Interviewer: The target is a cupin domain-containing protein from Streptomyces, with this sequence: MTTPSSPQCPFAAENTEAPPEGPWEELGAALSLDNDHVKAWVERVPPGESRPLHTHRKPWATVVLSGAKVRSVDARGETIAEGELPTHAILFNPAEAPLCHQMFNIGDTELVMVGIQLEHAPPTREAAEVETPEVEPSKVDKTEAAAA

The starting minibinder is: GSLSEDFNLDDPEDFAKAQKFRAETDELMAAIRSSGSPEERLRLLYWLKMRLVGMPPPLEELRDEVVAFLRALANDPDADPAVRRMARNVIPV

A model of the two together, with the target as the first chain:
């Protein structure tokens, strides 16, 4: 089932349907992991086939268990790009804006991928910057430490 | 092990594939530079990430050029913050 992208308003003023929780619903995939931190699912795409158009709205990783040459198209079906997804590739997309696409396996091997969506977007290795509260215990104070 | 290290630039067929790969990658970088839409840039950057992941190992010069392009974009104060963050995410570890 294709989900067309709506341009502007998040729609759909009267659209009362909540957006899907994640691409697995649009892909028709069952979750293999489902907890407060991550959701994960497996996609298998035989040669010459594709999975449905779907939209990512949260950061996600993809682990390629078996690679193939692929073509990604947008919601209008226009080819965005083609490329090899090698076996064991690991990709991360922070989904800074919703990404709606459909991927085709245009090679001659089965494409097998694991999608992993981050639910809380905690600091990753790329974003693991420490928010250090400068100081806690105390600051320049002229009064004594009465509490403690 | 790297099972995809069989690409050999001394093979004329592989050389032709490398030249095509380079041309397509250059076009993609140019499209990212010229796009006026952050959403379009984000979409194209995702594809550029896929090209980096699938880039044949002997194309290190092209990889360096793509990394330099991404660093310039990640530090471009006129670029949308989301585009800057995505460019940073695309840079290989």
């Amino acid at each position: 089932m294709t989900t067309p992208s709506s341009p502007q308003c998040p729609f759909a003023a009267e659209n009362t349907e909540a957006p899907p929780e994640g691409p697995w619903e649009e892909l028709g995939a069952a979750l293999s992991l489902d907890n407060d931190h991550v959701k994960a699912w497996v996609e298998r795409v035989p040669p010459g086939e594709s999975r449905p158009l779907h939209t990512h709205r949260k950061p996600w990783a993809t682990v390629v268990l078996s690679g193939a040459k692929v073509r990604s198209v947008d919601a209008r079906g226009e080819t965005i790009a083609e490329g090899e997804l090698p076996t064991h590739a690991i990709l991360f997309n922070p989904a800074e804006a919703p990404l709606c696409h459909q991927m085709f396996n245009i090679g001659d091997t089965e494409l097998v991928m694991v999608g992993i969506q981050l639910e809380h977007a905690p600091p990753t290795r790329e974003a693991a910057e420490v928010e250090t509260p400068e100081v806690e215990p105390s600051k320049v104070d002229k009064t004594e430490a009465a509490a403690a | 092990g790297s099972l995809s290290e069989d690409f050999n630039l001394d093979d004329p067929e592989d050389f032709a594939k490398a030249q095509k790969f380079r041309a397509e990658t250059d076009e993609l970088m140019a499209a990212i530079r010229s796009s006026g839409s952050p959403e379009e840039r984000l979409r194209l950057l995702y594809w550029l990430k896929m090209r980096l992941v699938g880039m044949p190992p002997p194309l290190e010069e092209l990889r360096d050029e793509v990394v330099a392009f991404l660093r310039a974009l990640a530090n471009d104060p006129d670029a949308d913050p989301a585009v800057r963050r995505m460019a940073r995410n695309v840079i290989p570890v």

Designer: Nothing here is measured; every structure and every effect on binding is a computed prediction.

Interviewer: The first mutant is R85E+N89H, in the binder's fourth helix. The starting design has no reliable placement on the target, so neither Arg85 nor Asn89 has known partners. How is binding affected?

Designer: Negatively, by prediction. The mutant has no reliable placement either, so contacts can't explain the drop. The starting sequence remains the working design.

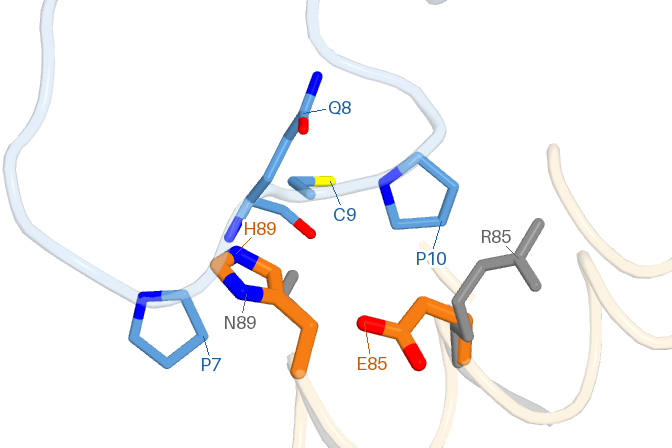
R85E+N89H near target Pro7, Gln8, Cys9 and Pro10, with the old binder overlaid on the new pose; old side chains are gray, new ones orange and target residues blue. Each close-up shows one of several predicted models, with close polar atoms joined by dashes; the description keeps to bonds found in a majority of the models.

Interviewer: Binder Glu39, in helix 2, likewise has no assignable contacts. Does E39G make the binder less effective?

Designer: Yes, it is predicted to be less effective. Glycine can destabilize a helix, but with the binding mode still uncertain, that is only a guess.

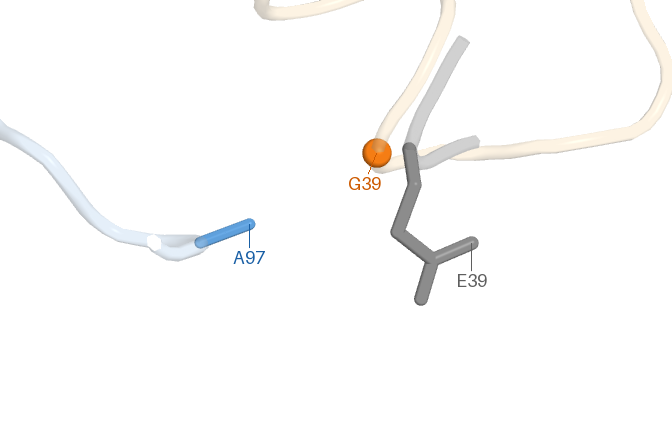
E39G, shown with target Ala97.

Interviewer: E39W+M86E puts tryptophan there and also replaces Met86 in helix 4, whose partners are equally unknown. Is binding increased, decreased or unchanged?

Designer: Decreased, in the model. No trustworthy arrangement emerges, and neither substitution can be blamed alone.

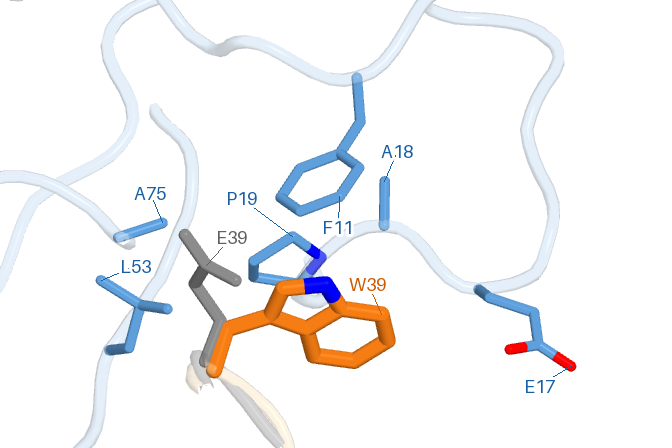
E39W with target Phe11, Glu17, Pro19 and Leu53, the old binder overlaid on the new pose.

Interviewer: G54K gives a long, charged side chain to binder Gly54 in helix 2, so far without defined contacts. Would it be preferred over the working design?

Designer: No, the working design is expected to bind better. The docking stays unresolved and offers no reason.

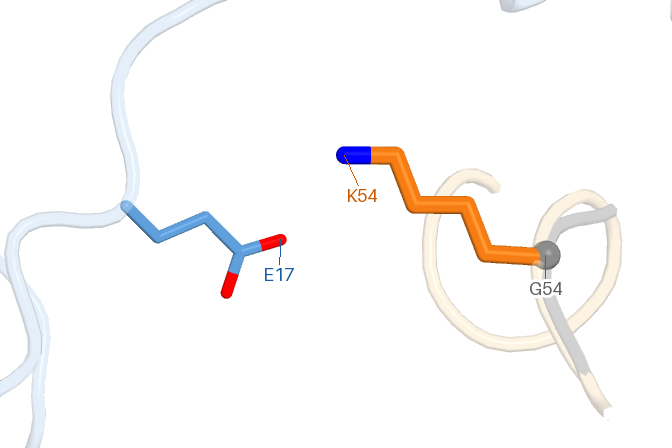
G54K with target Glu17, the old binder overlaid on the new pose.

Interviewer: Binder Met50, also in helix 2, has no established partners. How does M50F compare with the working design?

Designer: It probably outperforms it. The model now places the binder credibly, with Phe50 against target Val70, Ala81, Glu82, Leu85, Leu91 and Met103. These strand residues form a largely hydrophobic patch, which a rigid ring plausibly fills better than flexible methionine. M50F is carried forward.

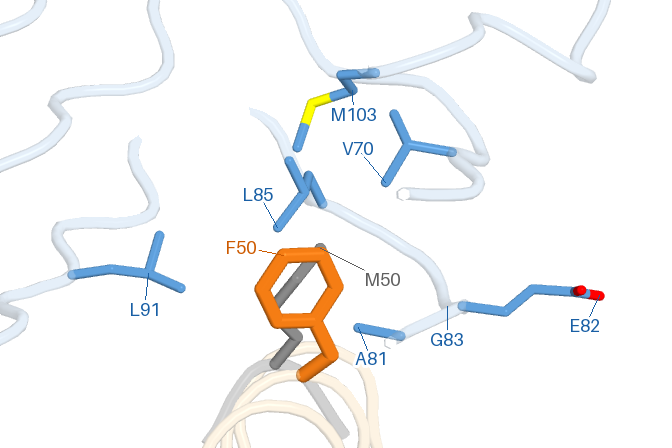
M50F among target Val70, Ala81, Leu85, Leu91 and Met103.

Interviewer: One helical turn away, binder Tyr46 rests against target Ala81 and Leu99. What's your verdict on Y46K?

Designer: Strongly unfavourable; predicted binding falls sharply, and the binder's placement becomes uncertain again. Lysine probably fails because it removes the ring and brings a charge to a nonpolar surface.

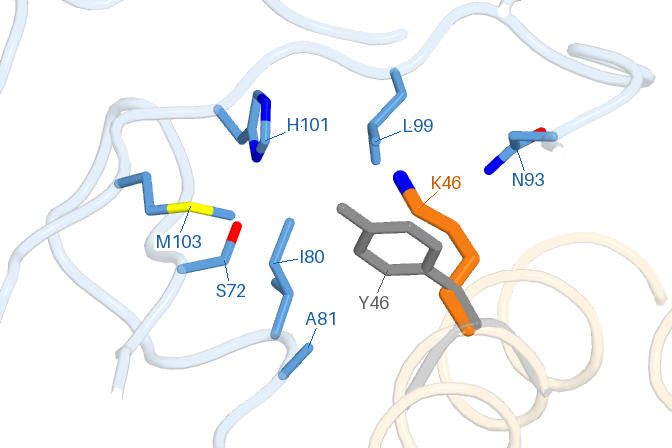
Y46K overlaid on the earlier design's pose, with target Ser72, Ala81, Leu99 and His101.

Interviewer: S4G+K49Q changes binder Ser4, a loop residue with no persistent target contact, and Lys49 in helix 2, which leans on target Leu91. How is binding affected?

Designer: Positively, with a large predicted gain. Gln49 keeps the Leu91 contact and hydrogen-bonds to the backbone of target Phe92, while Gly4 still has no lasting partner. Binder Leu42, Tyr46 and Trp47 gain contacts with target Ala97, Leu91 and Ser72 respectively, though some other packing is lost. An amide suits exposed strand backbone, so Gln49 is a plausible contributor, but neither substitution is tested alone. Both join the working design.

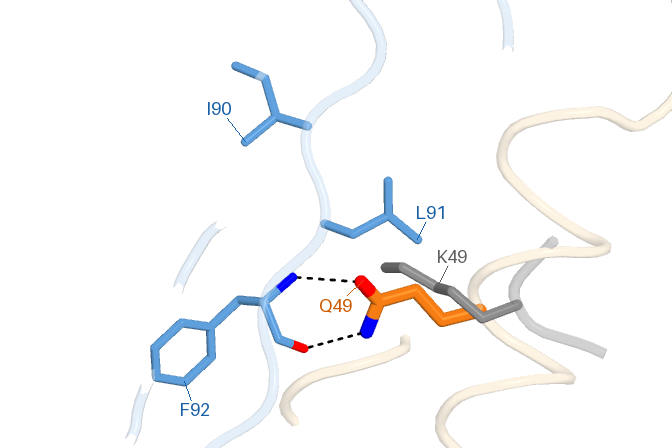
K49Q beside target Ile90, Leu91 and Phe92.

Interviewer: Binder Gly54 now just grazes target Glu84 and Pro86. Does G54I make the binder less effective?

Designer: Yes, far less effective in the prediction. Ile54 lies against the target from Glu82 to Leu85, but the binder shifts. Despite some new contacts, its Tyr46, Trp47 and Phe50 lose target Leu91, Ala81 and Glu82 respectively. The added bulk seems to lever the helix out of position.

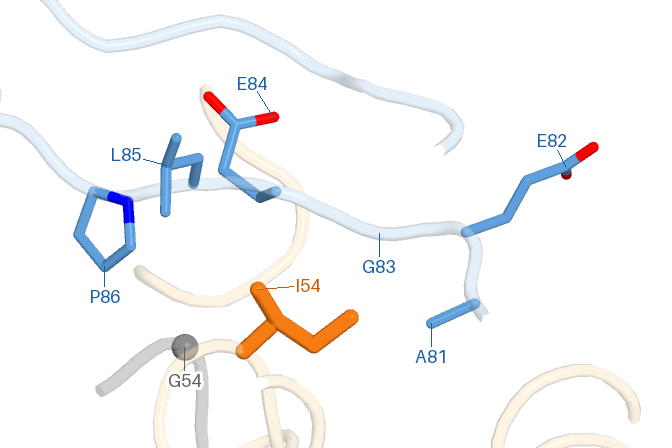
G54I alongside target Ala81 through Pro86.

Interviewer: In L3I+V53I, the binder's loop residue Leu3 starts out brushing target Glu84, and Val53 in helix 2 sits on target Ala89 and Leu91. Would this mutant be preferred?

Designer: No, the working design is predicted to bind far better. Ile3 settles against Glu84 and Ile53 keeps valine's partners, but binder Leu42 loses target Ala97, and Phe50 loses target Gly83. These small changes don't readily explain so large a drop, and either substitution could be responsible.

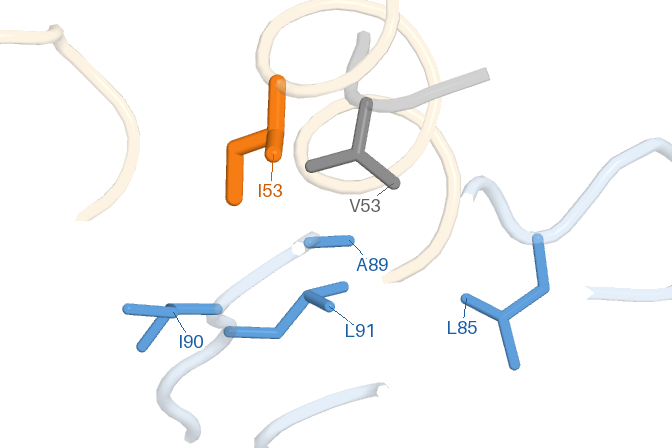
V53I with target Leu85, Ala89, Ile90 and Leu91.

Interviewer: Binder Phe50 currently touches target Val70, Ala81, Glu82, Gly83 and Leu85. How does the reversal, F50M, compare with the working design?

Designer: It probably underperforms it in computed binding. Methionine reaches only target Leu85 and Leu91, and binder Leu42 loses target Ala97. That supports the idea that the ring covers this patch more fully.

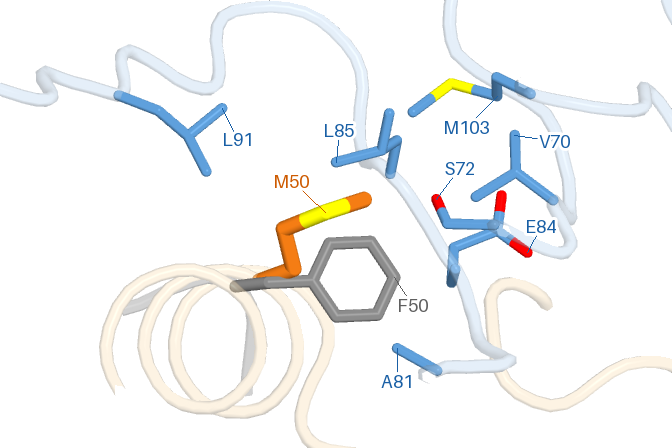
F50M among target Val70, Ala81, Leu85, Leu91 and Met103.

Interviewer: G54N puts a polar side chain where the binder's glycine skims target Glu84 and Pro86. What's the verdict?

Designer: Unfavourable; predicted binding drops steeply, and the binder can no longer be placed with confidence. Charged, hydrophobic and polar replacements have all lost to glycine, suggesting that its small size or backbone freedom matters here.

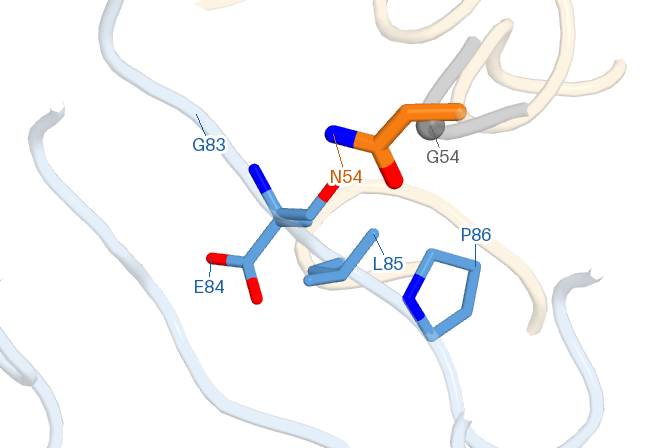
G54N overlaid on the earlier design's pose, with target Gly83 through Pro86.

Interviewer: F50Y adds a hydroxyl to the binder ring lying on the target patch around Val70, Ala81 and Leu85. How would you judge it?

Designer: Unfavourable; modelled binding goes down. Tyr50 retains only target Leu85. Binder Asn89 gains a hydrogen bond to the backbone of target Phe92, but Trp47 loses target Leu99. The hydroxyl is probably awkward to fit and bury in this nonpolar site, so Phe50 stays.

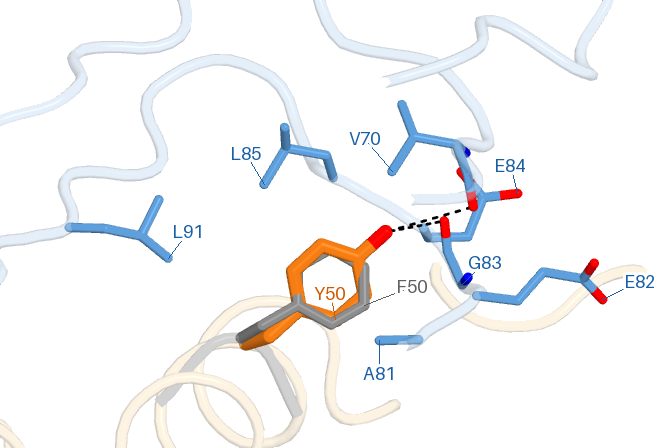
F50Y with target Val70, Ala81, Leu85 and Leu91.

Interviewer: Binder Trp47, in helix 2, spreads across target Ser72, Ile80, Ala81, Leu99 and His101. How is binding affected by W47H?

Designer: Positively, according to the prediction. His47 keeps Ile80 and Ala81 and hydrogen-bonds to the backbone of target Glu82. The binder shifts, giving up contacts with target Ala97 and Trp60, while its Tyr46 gains packing against target Ser72 and Ile80 and a hydrogen bond to Ser72. The smaller, polar ring may both satisfy the strand backbone and make room for Tyr46. W47H is carried forward.

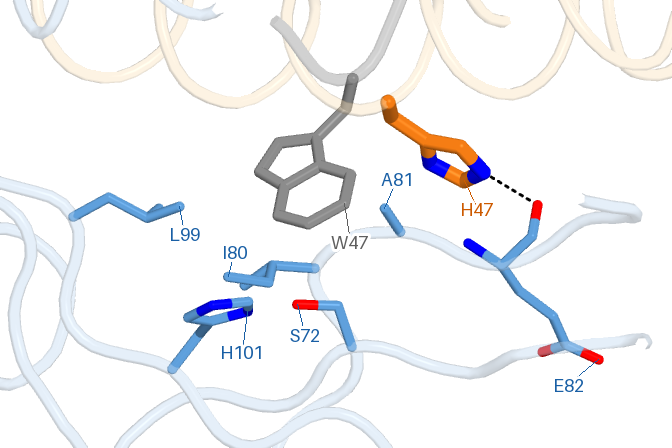
W47H among target Ser72, Ile80, Ala81, Glu82, Leu99 and His101.

Interviewer: Binder Arg51, in the same helix, makes only glancing contact with target Glu82. Does R51V make the binder less effective?

Designer: No, it is predicted to be about equally effective. Val51 has no consistent target contact, so the arginine apparently adds little despite the nearby opposite charge. The working design keeps Arg51.

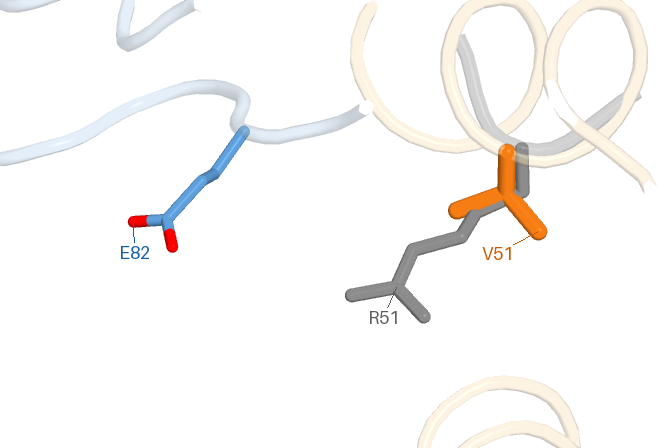
R51V near target Glu82.

Interviewer: Consider Y46F+V53Q. Binder Tyr46 hydrogen-bonds to target Ser72 and His101 and nestles against Ser72, Ile80, Ala81 and Leu99; binder Val53 touches target Leu91. Is binding increased, decreased or unchanged?

Designer: Decreased, as computed. Phe46 keeps target Ile80, Ala81 and Leu99 but loses the hydrogen bonds. Gln53 keeps target Leu91 and hydrogen-bonds to the backbone of Ile90. Losing the hydroxyl may outweigh that gain, although glutamine could carry its own cost. Neither is kept.

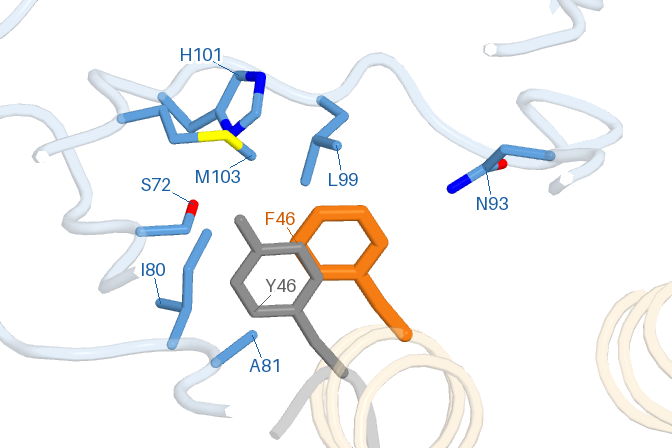
Y46F with target Ser72, Ile80, Ala81, Leu99 and His101.

Interviewer: Which design comes out best overall?

Designer: The one carrying S4G+W47H+K49Q+M50F. It has a confidently modelled interface and is predicted to bind far better than the start: GSLGEDFNLDDPEDFAKAQKFRAETDELMAAIRSSGSPEERLRLLYHLQFRLVGMPPPLEELRDEVVAFLRALANDPDADPAVRRMARNVIPV

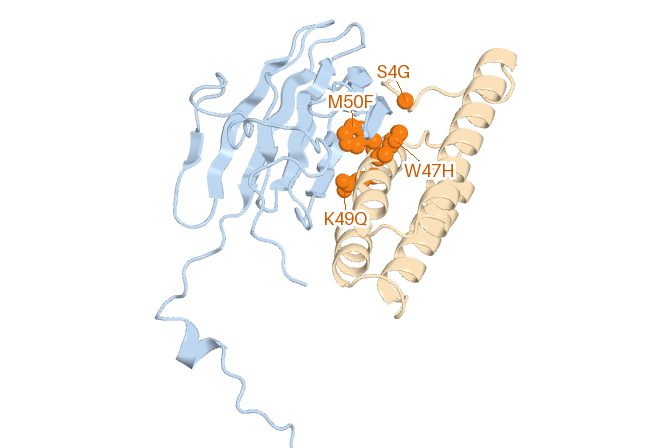
The whole final complex, with the target pale blue, the binder pale orange and side chains that differ from the start as orange spheres.

Interviewer: What does this target want from a binder?

Designer: The predictions favour a helix laid against the target's strands, combining hydrophobic packing with hydrogen bonds to exposed backbone. On binder helix 2, they prefer phenylalanine at 50 for the target patch of Val70, Ala81, Leu85, Leu91 and Met103, and histidine over tryptophan at 47, reaching the backbone of target Glu82. Tyrosine at 46 supplies a ring for packing and a hydroxyl for target Ser72 and His101, while glutamine at 49 reaches the backbone of target Phe92. The evidence for that hydroxyl and that glutamine comes only from paired substitutions.

Helix 4 lends support in the model: binder Arg85 forms a salt bridge with target Glu96, and binder Met86 and Asn89 meet target Pro94.

The predictions also favour keeping binder Gly54 and, less certainly, Leu3 and Val53, whereas position 51 tolerates valine. They argue against lysine at 46, methionine or tyrosine at 50, and added bulk at 54, even when it makes new contacts.